# Designing an antibody Fv against a Sulfobacillus cytotoxin

An arginine sits on a strand of the target, a cytotoxin from Sulfobacillus thermosulfidooxidans, offering both a positive charge and a long hydrocarbon stem. Nearby helices complete the site facing the binder, an antibody Fv made of VH and VL chains. All structures here are computer models, and every effect on binding is predicted from them, not measured.

Target sequence, possibly a single domain: MLIVNDKPIIRSKRFDRMYQRLPAVAQAAIDRAIHLHFCRRIPTRAAPLQTHAGLWELRAGPWRVTFKPMPDGIILRACGPHDRTLARP

Starting Fv: VH: EVQLVQSGAEVKKPGESLKISCKGSGYSFAYYDIGWVRQMPGKGLEWMGIIYPHRSDIRYSPSFQGQVTISADKSISTAYLQWSSLKASDTAMYYCARMKYPMYGFDFWGQGTLVTVSS VL: DIVMTQSPDSLAVSLGERATINCKSSQSLAAGDGNYYRLAWYQQKPGQPPKLLIYWGSLRASGVPDRFSGSGSGTDFTLTISSLQAEDVAVYYCQQYYGGSATFGQGTKVEIK

Folding the sequences together gives this model.
Amino acid sequence: MLIVNDKPIIRSKRFDRMYQRLPAVAQAAIDRAIHLHFCRRIPTRAAPLQTHAGLWELRAGPWRVTFKPMPDGIILRACGPHDRTLARP
Amino acid sequence: EVQLVQSGAEVKKPGESLKISCKGSGYSFAYYDIGWVRQMPGKGLEWMGIIYPHRSDIRYSPSFQGQVTISADKSISTAYLQWSSLKASDTAMYYCARMKYPMYGFDFWGQGTLVTVSS
Amino acid sequence: DIVMTQSPDSLAVSLGERATINCKSSQSLAAGDGNYYRLAWYQQKPGQPPKLLIYWGSLRASGVPDRFSGSGSGTDFTLTISSLQAEDVAVYYCQQYYGGSATFGQGTKVEIK
Repeated sequence: MLIVNDKPIIRSKRFDRMYQRLPAVAQAAIDRAIHLHFCRRIPTRAAPLQTHAGLWELRAGPWRVTFKPMPDGIILRACGPHDRTLARP
Repeated sequence: EVQLVQSGAEVKKPGESLKISCKGSGYSFAYYDIGWVRQMPGKGLEWMGIIYPHRSDIRYSPSFQGQVTISADKSISTAYLQWSSLKASDTAMYYCARMKYPMYGFDFWGQGTLVTVSS
Repeated sequence: DIVMTQSPDSLAVSLGERATINCKSSQSLAAGDGNYYRLAWYQQKPGQPPKLLIYWGSLRASGVPDRFSGSGSGTDFTLTISSLQAEDVAVYYCQQYYGGSATFGQGTKVEIK
């Protein structure tokens, strides 16, 4: 069963600020990755971060999204270029 | 079931203040954007602005910036649209609508609040 | 601000025939791909709030019949009703949402010929 709206996606202030500064091509890639992974449940490259317990990365082409799964939602924490995003996830 | 229930119709005079409400139920209200949309009699839809209730982050359409105040009280799952001084040109139907990130469109709409401003 | 322009303003179509509504944005989306970016279509019947039909350019919302489809790219987008039914008489709106700003097209009224 496809569950499109099962858990809320919670945008942090930091995520929104970083997202708004990205070029439009990055924003589109990030939106698509979030849609495919969380809403369509299509296999994507999401993996736990070994350096930060409870945090995950989601690949959006050359871009990354970091997030924290919670019982009642998914907190988006950061996004942008690989190195910058994963330096402070 | 997801529902947005708006406050009842209003008949006001120019210069009066007004605050209309939109109460969400059946979902985690704070984490979904709420947009406000005006429809003047016989006219199309006009986006007025949007609020993210979790942080009270608000964005207004340029046409409505400074003309209305959008707010929310997430503790009672309610969004608000407010005028400090109504004009006859504010006569319209006002809808609230929910949008799920990332940008799935307005998937649930309130029933509308008719505001009539006449002398 | 992004302007959304619909054509035609009104359309008369015989029952069971195809209805086509066009929507053009004043700016290309950053990705240039309206089907995978923030474009939605709505149906509004008299006395009712709008109802979401299509989101992300081509995905049908829950409960929307298969006869409704969305397509397009760049600045040019289309809503198609493959076989018009009596209950499809309504005004149809496109909407672009980008960067926290959302705008609607002016609407297209669809009637039975």

Numbering runs sequentially along each chain, without an antibody scheme. Binder residues are marked VH or VL, and all others belong to the target. The arginine is Arg11, which initially pairs with VH Asp33 and lies against VH Tyr52. Each mutant is built on, and compared with, the current lead, the best design so far.

## 1. What comes of changing VH tyrosine 101 to arginine?

The mutant is predicted to bind far worse. In CDR-H3, the tyrosine nestles among Ile9, Arg11, Ile34 and Leu76 and hydrogen-bonds to Asp31. Arginine keeps only the Arg11 contact, bringing like charges together in a largely greasy pocket, which probably explains the loss.

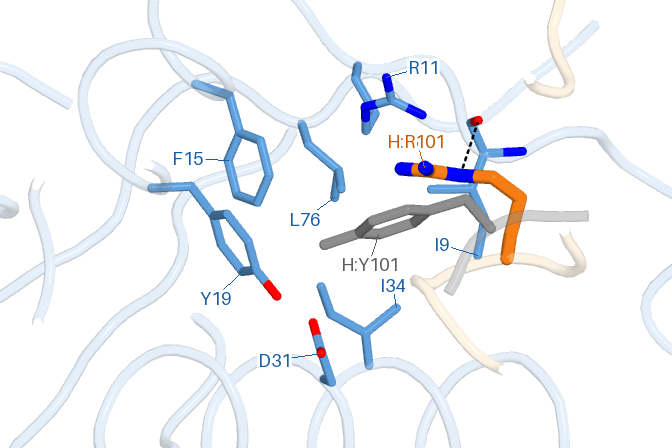
VH tyrosine 101 to arginine near Ile9, Arg11, Ile34 and Leu76, with the old side chain gray, the new one orange and target residues blue. In every panel, a dashed line is a polar contact in that particular model; the text goes by what most predictions agree on, which may be fewer bonds.

## 2. How does VH tyrosine 101 to isoleucine fare?

This edit is predicted to diminish binding sharply. The model cannot place the mutant reliably, so no new contacts can be read. Isoleucine is hydrophobic but short and branched, suggesting that the pocket needs the reach and flat face of a ring.

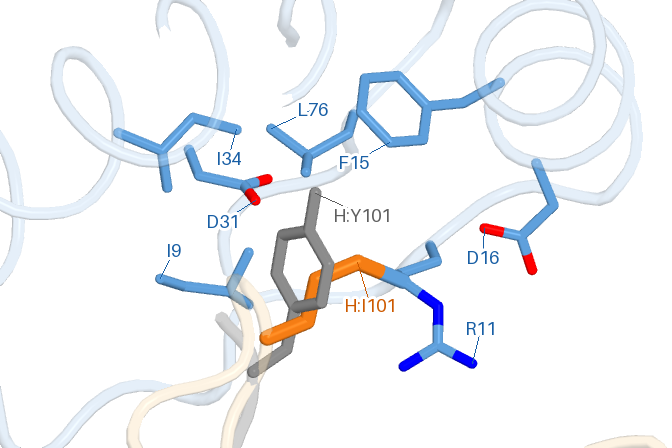
VH tyrosine 101 to isoleucine, with Ile9, Arg11, Ile34 and Leu76.

## 3. What does VH arginine 55 to lysine do?

It is predicted to bind much worse, and its pose is uncertain. The CDR-H2 arginine hydrogen-bonds to the Arg11 backbone, leans on Lys13 and forms a salt bridge with Asp16. Lysine preserves the charge, so the missing feature may be arginine's broad, flat, hydrogen-bonding tip.

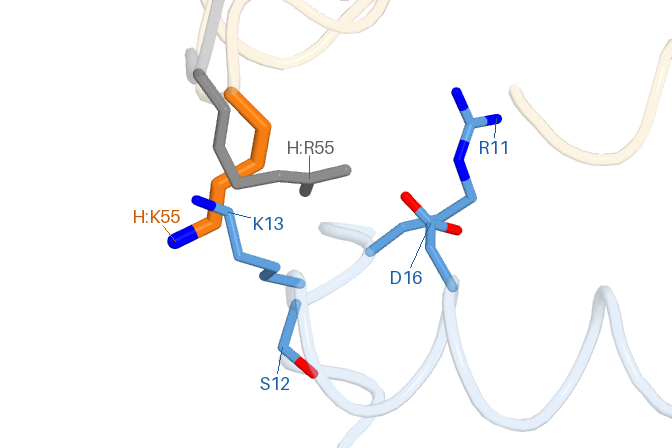
VH arginine 55 to lysine, with Arg11, Lys13 and Asp16.

## 4. What about VH tyrosine 101 to phenylalanine?

The mutant is predicted to bind better and becomes the current lead. Removing the hydroxyl gives up the hydrogen bond to Asp31, but the ring stays against Arg11 and Leu76 and now meets Phe15 and Tyr19. A wholly nonpolar ring probably settles more comfortably among these aromatic neighbors.

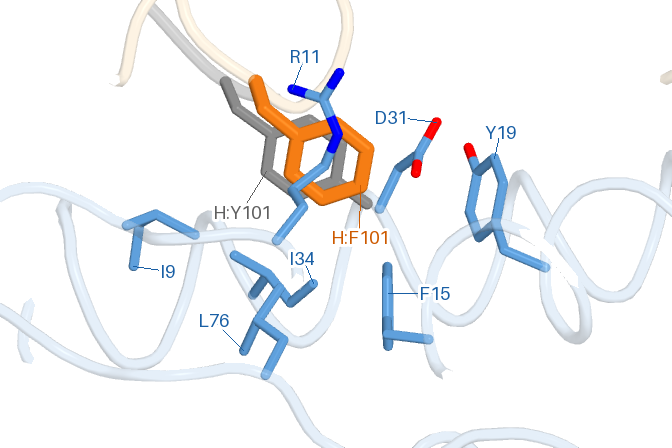
VH tyrosine 101 to phenylalanine, with Arg11, Phe15, Tyr19 and Leu76.

## 5. What follows from VH arginine 55 to tyrosine?

The edit is predicted to boost binding and is carried forward. The salt bridge and backbone hydrogen bond disappear, while the ring lies along Ser12, Lys13 and Asp16 and hydrogen-bonds to Asp16. Elsewhere, VH Arg59 comes to rest against Gln20. Given the lysine result, a flat hydrogen-bond donor seems to matter more than positive charge.

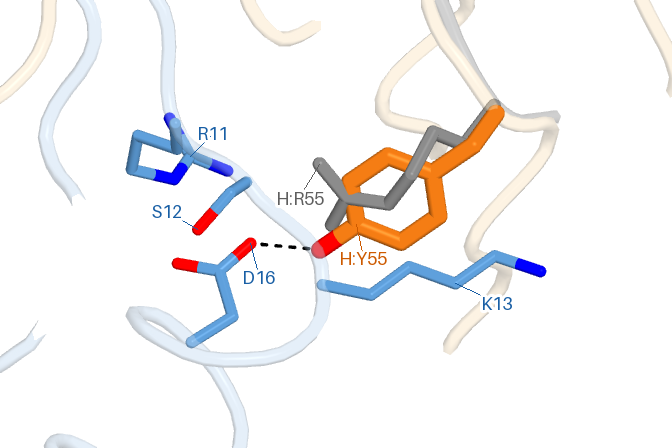
VH arginine 55 to tyrosine, with Ser12, Lys13 and Asp16.

## 6. What is the effect of VH arginine 59 to histidine?

Predicted binding is about the same, so the current lead stays. Histidine loses the arginine's contact with Gln20 and finds no lasting replacement, implying that this CDR-H2 contact contributes little.

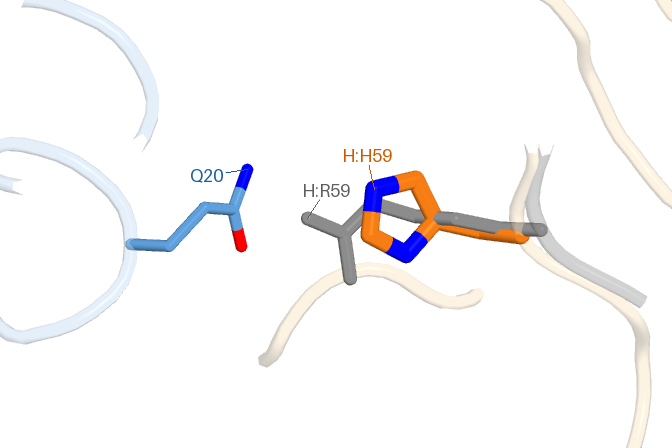
VH arginine 59 to histidine, with Gln20.

## 7. And VH arginine 59 to serine?

The mutant is predicted to bind about as well and is not kept. Serine also leaves Gln20 untouched. Meanwhile, VL Tyr36 trades Arg32 for a hydrogen bond to Asp31, and VL Ala30 leaves Ala24. Even a small side chain appears sufficient at VH position 59.

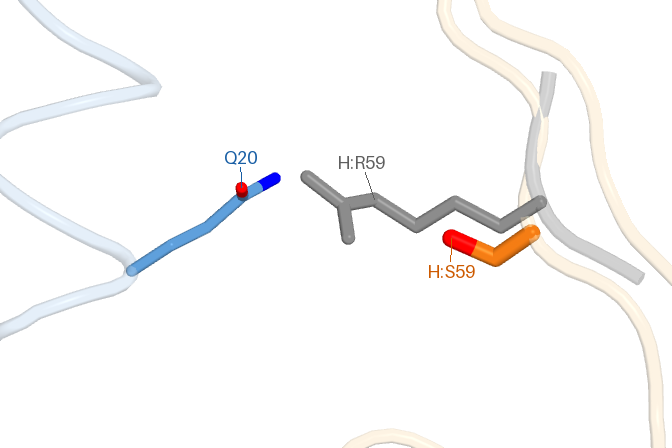
VH arginine 59 to serine, with Gln20.

## 8. What happens with VL glycine 100 to asparagine?

Predicted binding is essentially unchanged, and the glycine stays. Either residue only grazes Gln20 from CDR-L3, so the added amide seems to find no useful partner. Contacts shuffle in CDR-L1 without net benefit.

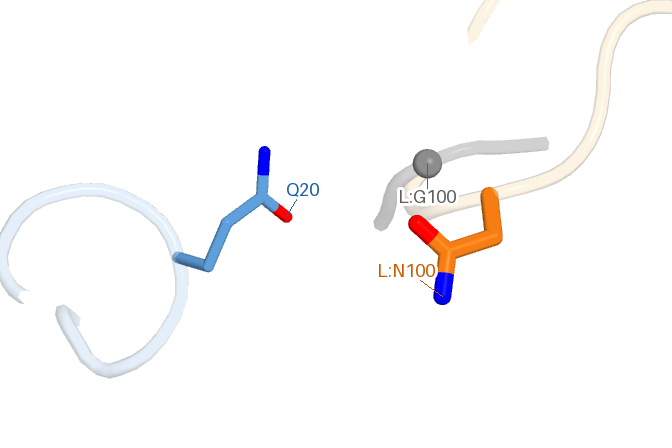
VL glycine 100 to asparagine, with Gln20.

## 9. How do VH proline 102 to arginine, VH tyrosine 104 to serine and VL glycine 32 to arginine combine?

Together they are predicted to diminish binding and are dropped. The proline rests on Asp31 and Ile34, whereas its replacement reaches Tyr19 and pairs with Asp16, close to the like-charged Arg11. VH Phe101 also loses Tyr19. VH position 104 has no steady partner before or after, and VL Arg32 loses the glycine's faint touch on the helix around Ala28. Repulsion and a disturbed CDR-H3 are plausible causes, but no edit is isolated.

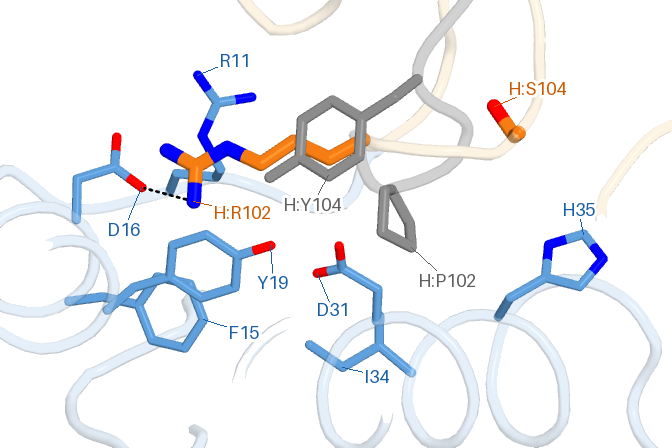
VH proline 102 to arginine and VH tyrosine 104 to serine, with Arg11, Asp16, Tyr19, Asp31 and Ile34.

## 10. What results from VH phenylalanine 101 to tyrosine, VH tyrosine 104 to phenylalanine and VL aspartate 33 to lysine?

The mutant is predicted to bind much as the current lead does and is set aside. VH Tyr101 regains the Asp31 hydrogen bond but leaves Phe15 and Tyr19. VH Phe104 merely brushes Asp31, and VL Lys33 loses the aspartate's backbone hydrogen bond to Arg32. The edits may offset one another, or phenylalanine's advantage at VH position 101 may depend on context.

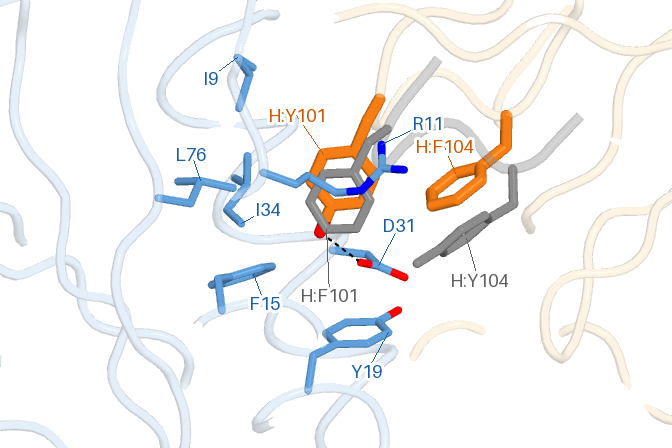
VH phenylalanine 101 to tyrosine and VH tyrosine 104 to phenylalanine, with Arg11, Phe15, Tyr19 and Asp31.

## 11. What do VH methionine 103 to leucine, VH tyrosine 104 to tryptophan and VL tyrosine 36 to valine do together?

They are predicted to boost binding, and all three enter the current lead. Where the tyrosine has no steady contact, VH Trp104 lies against Tyr19 and hydrogen-bonds to it and Asp31. VL Val36 keeps the Arg32 contact and adds Ala28, while VH Leu103 just skims His35, which the methionine does not hold. A larger ring and a compact hydrophobic group may fit these helices better, though this mutant cannot apportion the credit.

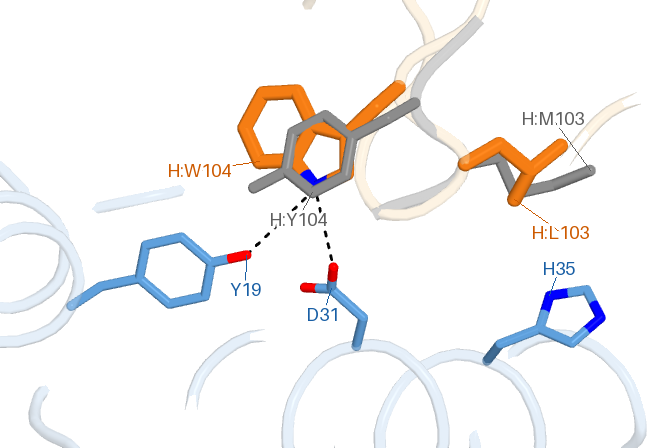
VH tyrosine 104 to tryptophan and VH methionine 103 to leucine, with Tyr19, Asp31 and His35.

## 12. What about VH serine 28 to isoleucine, VH tyrosine 31 to isoleucine and VH proline 102 to valine?

This mutant is predicted to bind worse and is discarded. Each new residue keeps its predecessor's partners: Pro8 for VH Ile28, Pro8 and Ile10 for VH Ile31, and Asp31, Ile34 and His35 for VH Val102. However, VH Phe101 slips away from Ile9 and Ile34. Losing proline's rigidity could be responsible, but the CDR-H1 edits cannot be excluded.

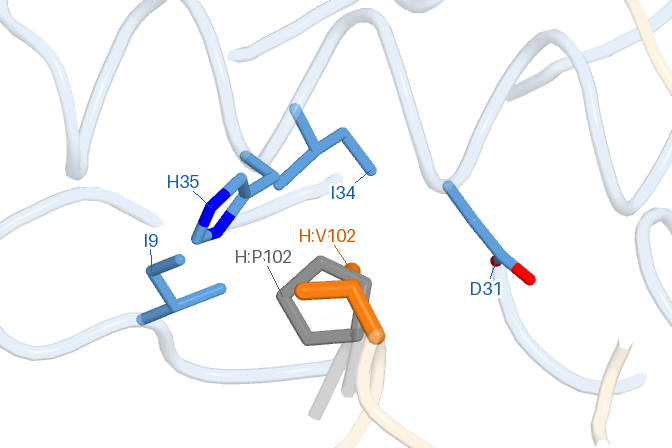
VH proline 102 to valine, with Asp31, Ile34 and His35.

## 13. How do VH tyrosine 52 to leucine, VH proline 102 to valine and VL arginine 38 to methionine fare?

The set is predicted to diminish binding severely, leaving no trustworthy pose, and is not kept. In the current lead, VH Tyr52 lies against Arg11 and hydrogen-bonds to its backbone. VL Arg38 pairs with Asp31 and hydrogen-bonds to Tyr19 and Gln27. Nonpolar replacements cannot make those bonds, a likely cost, although the proline's contribution cannot be separated.

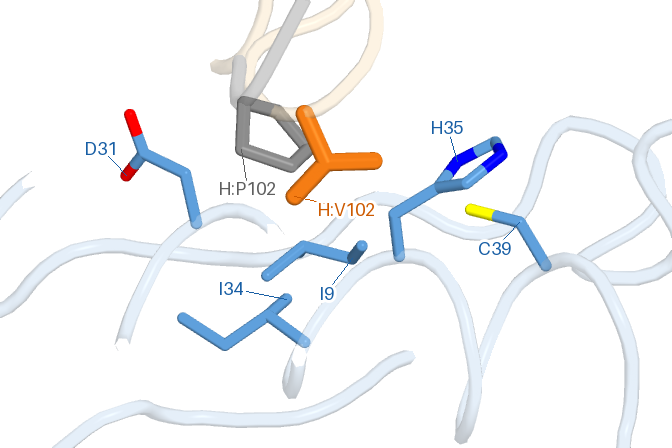
VH proline 102 to valine, with Asp31, Ile34 and His35.

## 14. What happens with VH leucine 103 to methionine?

Predicted binding hardly moves, so leucine stays. The faint His35 contact vanishes, while VL Tyr55 gains a hydrogen bond to that residue. This reversal suggests that the gain in mutant 11 comes from VH Trp104, VL Val36 or both.

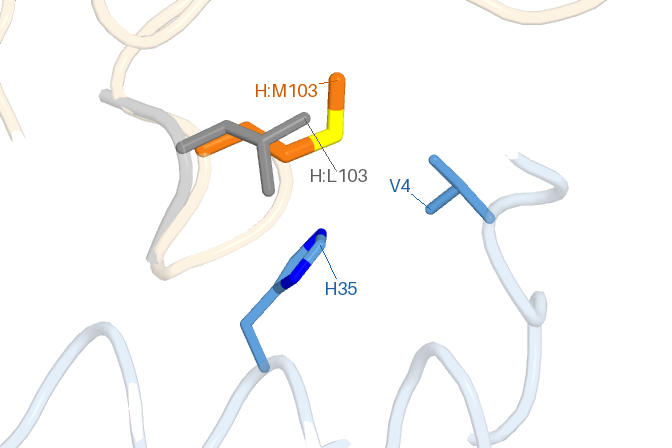
VH leucine 103 to methionine, with His35.

## 15. What comes of VL tyrosine 55 to asparagine, VL tryptophan 56 to leucine and VL tyrosine 98 to tryptophan?

The mutant is predicted to bind worse, and the current lead stands. In CDR-L2, VL Trp56 covers Asp31, Arg32 and His35, but leucine holds none of them. VL Asn55 loses a marginal His35 contact, and VL Trp98 still meets Ala24. The lost cover over the helix is the likeliest cause, though it is not tested alone.

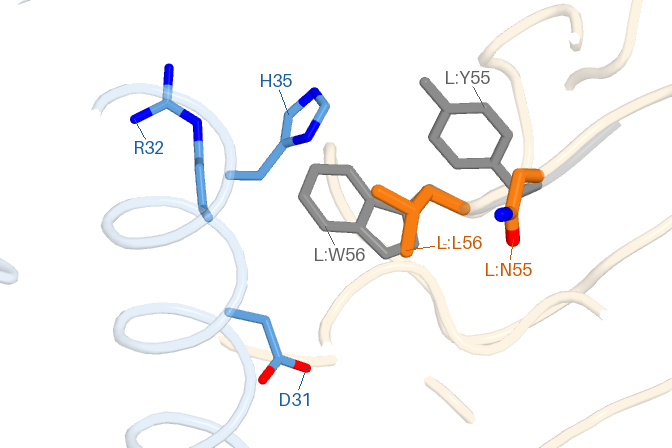
VL tryptophan 56 to leucine and VL tyrosine 55 to asparagine, with Asp31, Arg32 and His35.

## What does this target want from a binder?

The best design is mutant 11, carrying VH Tyr55, Phe101, Leu103 and Trp104 with VL Val36. It is predicted to bind far better than the start, with a confidently modelled interface.

Final Fv: VH: EVQLVQSGAEVKKPGESLKISCKGSGYSFAYYDIGWVRQMPGKGLEWMGIIYPHYSDIRYSPSFQGQVTISADKSISTAYLQWSSLKASDTAMYYCARMKFPLWGFDFWGQGTLVTVSS VL: DIVMTQSPDSLAVSLGERATINCKSSQSLAAGDGNVYRLAWYQQKPGQPPKLLIYWGSLRASGVPDRFSGSGSGTDFTLTISSLQAEDVAVYYCQQYYGGSATFGQGTKVEIK

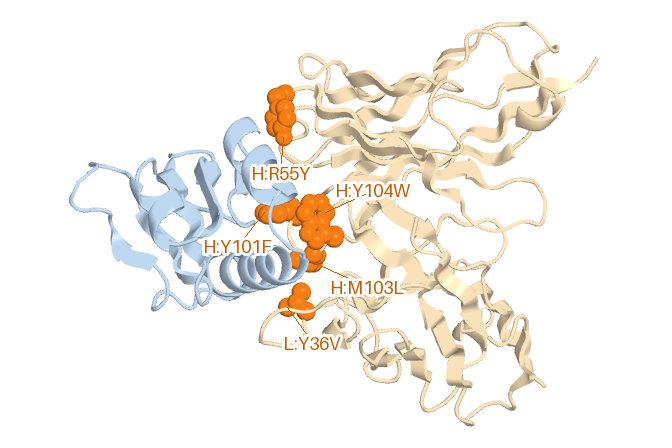
The final complex, with the target pale blue, the binder pale orange and side chains that differ from the start as orange spheres.

The predictions favor an aromatic ring, preferably phenylalanine, at VH position 101, in the pocket formed by Ile9, Arg11, Phe15, Tyr19, Ile34 and Leu76. At VH position 55 they favor tyrosine, a flat donor facing Asp16. They also support VH Trp104 beside Tyr19 and Asp31, together with VL Val36 against Ala28 and Arg32.

VH Asp33 pairs with Arg11 but is untested. On evidence from combined edits only, the predictions favor keeping the hydrogen-bonding VH Tyr52 and VL Arg38, the rigid VH Pro102 and the broad VL Trp56. VH positions 59 and 103 and VL position 100 tolerate the alternatives tried. The choices to avoid are lysine at VH position 55, isoleucine at VH position 101, and an arginine in CDR-H3 that crowds Arg11.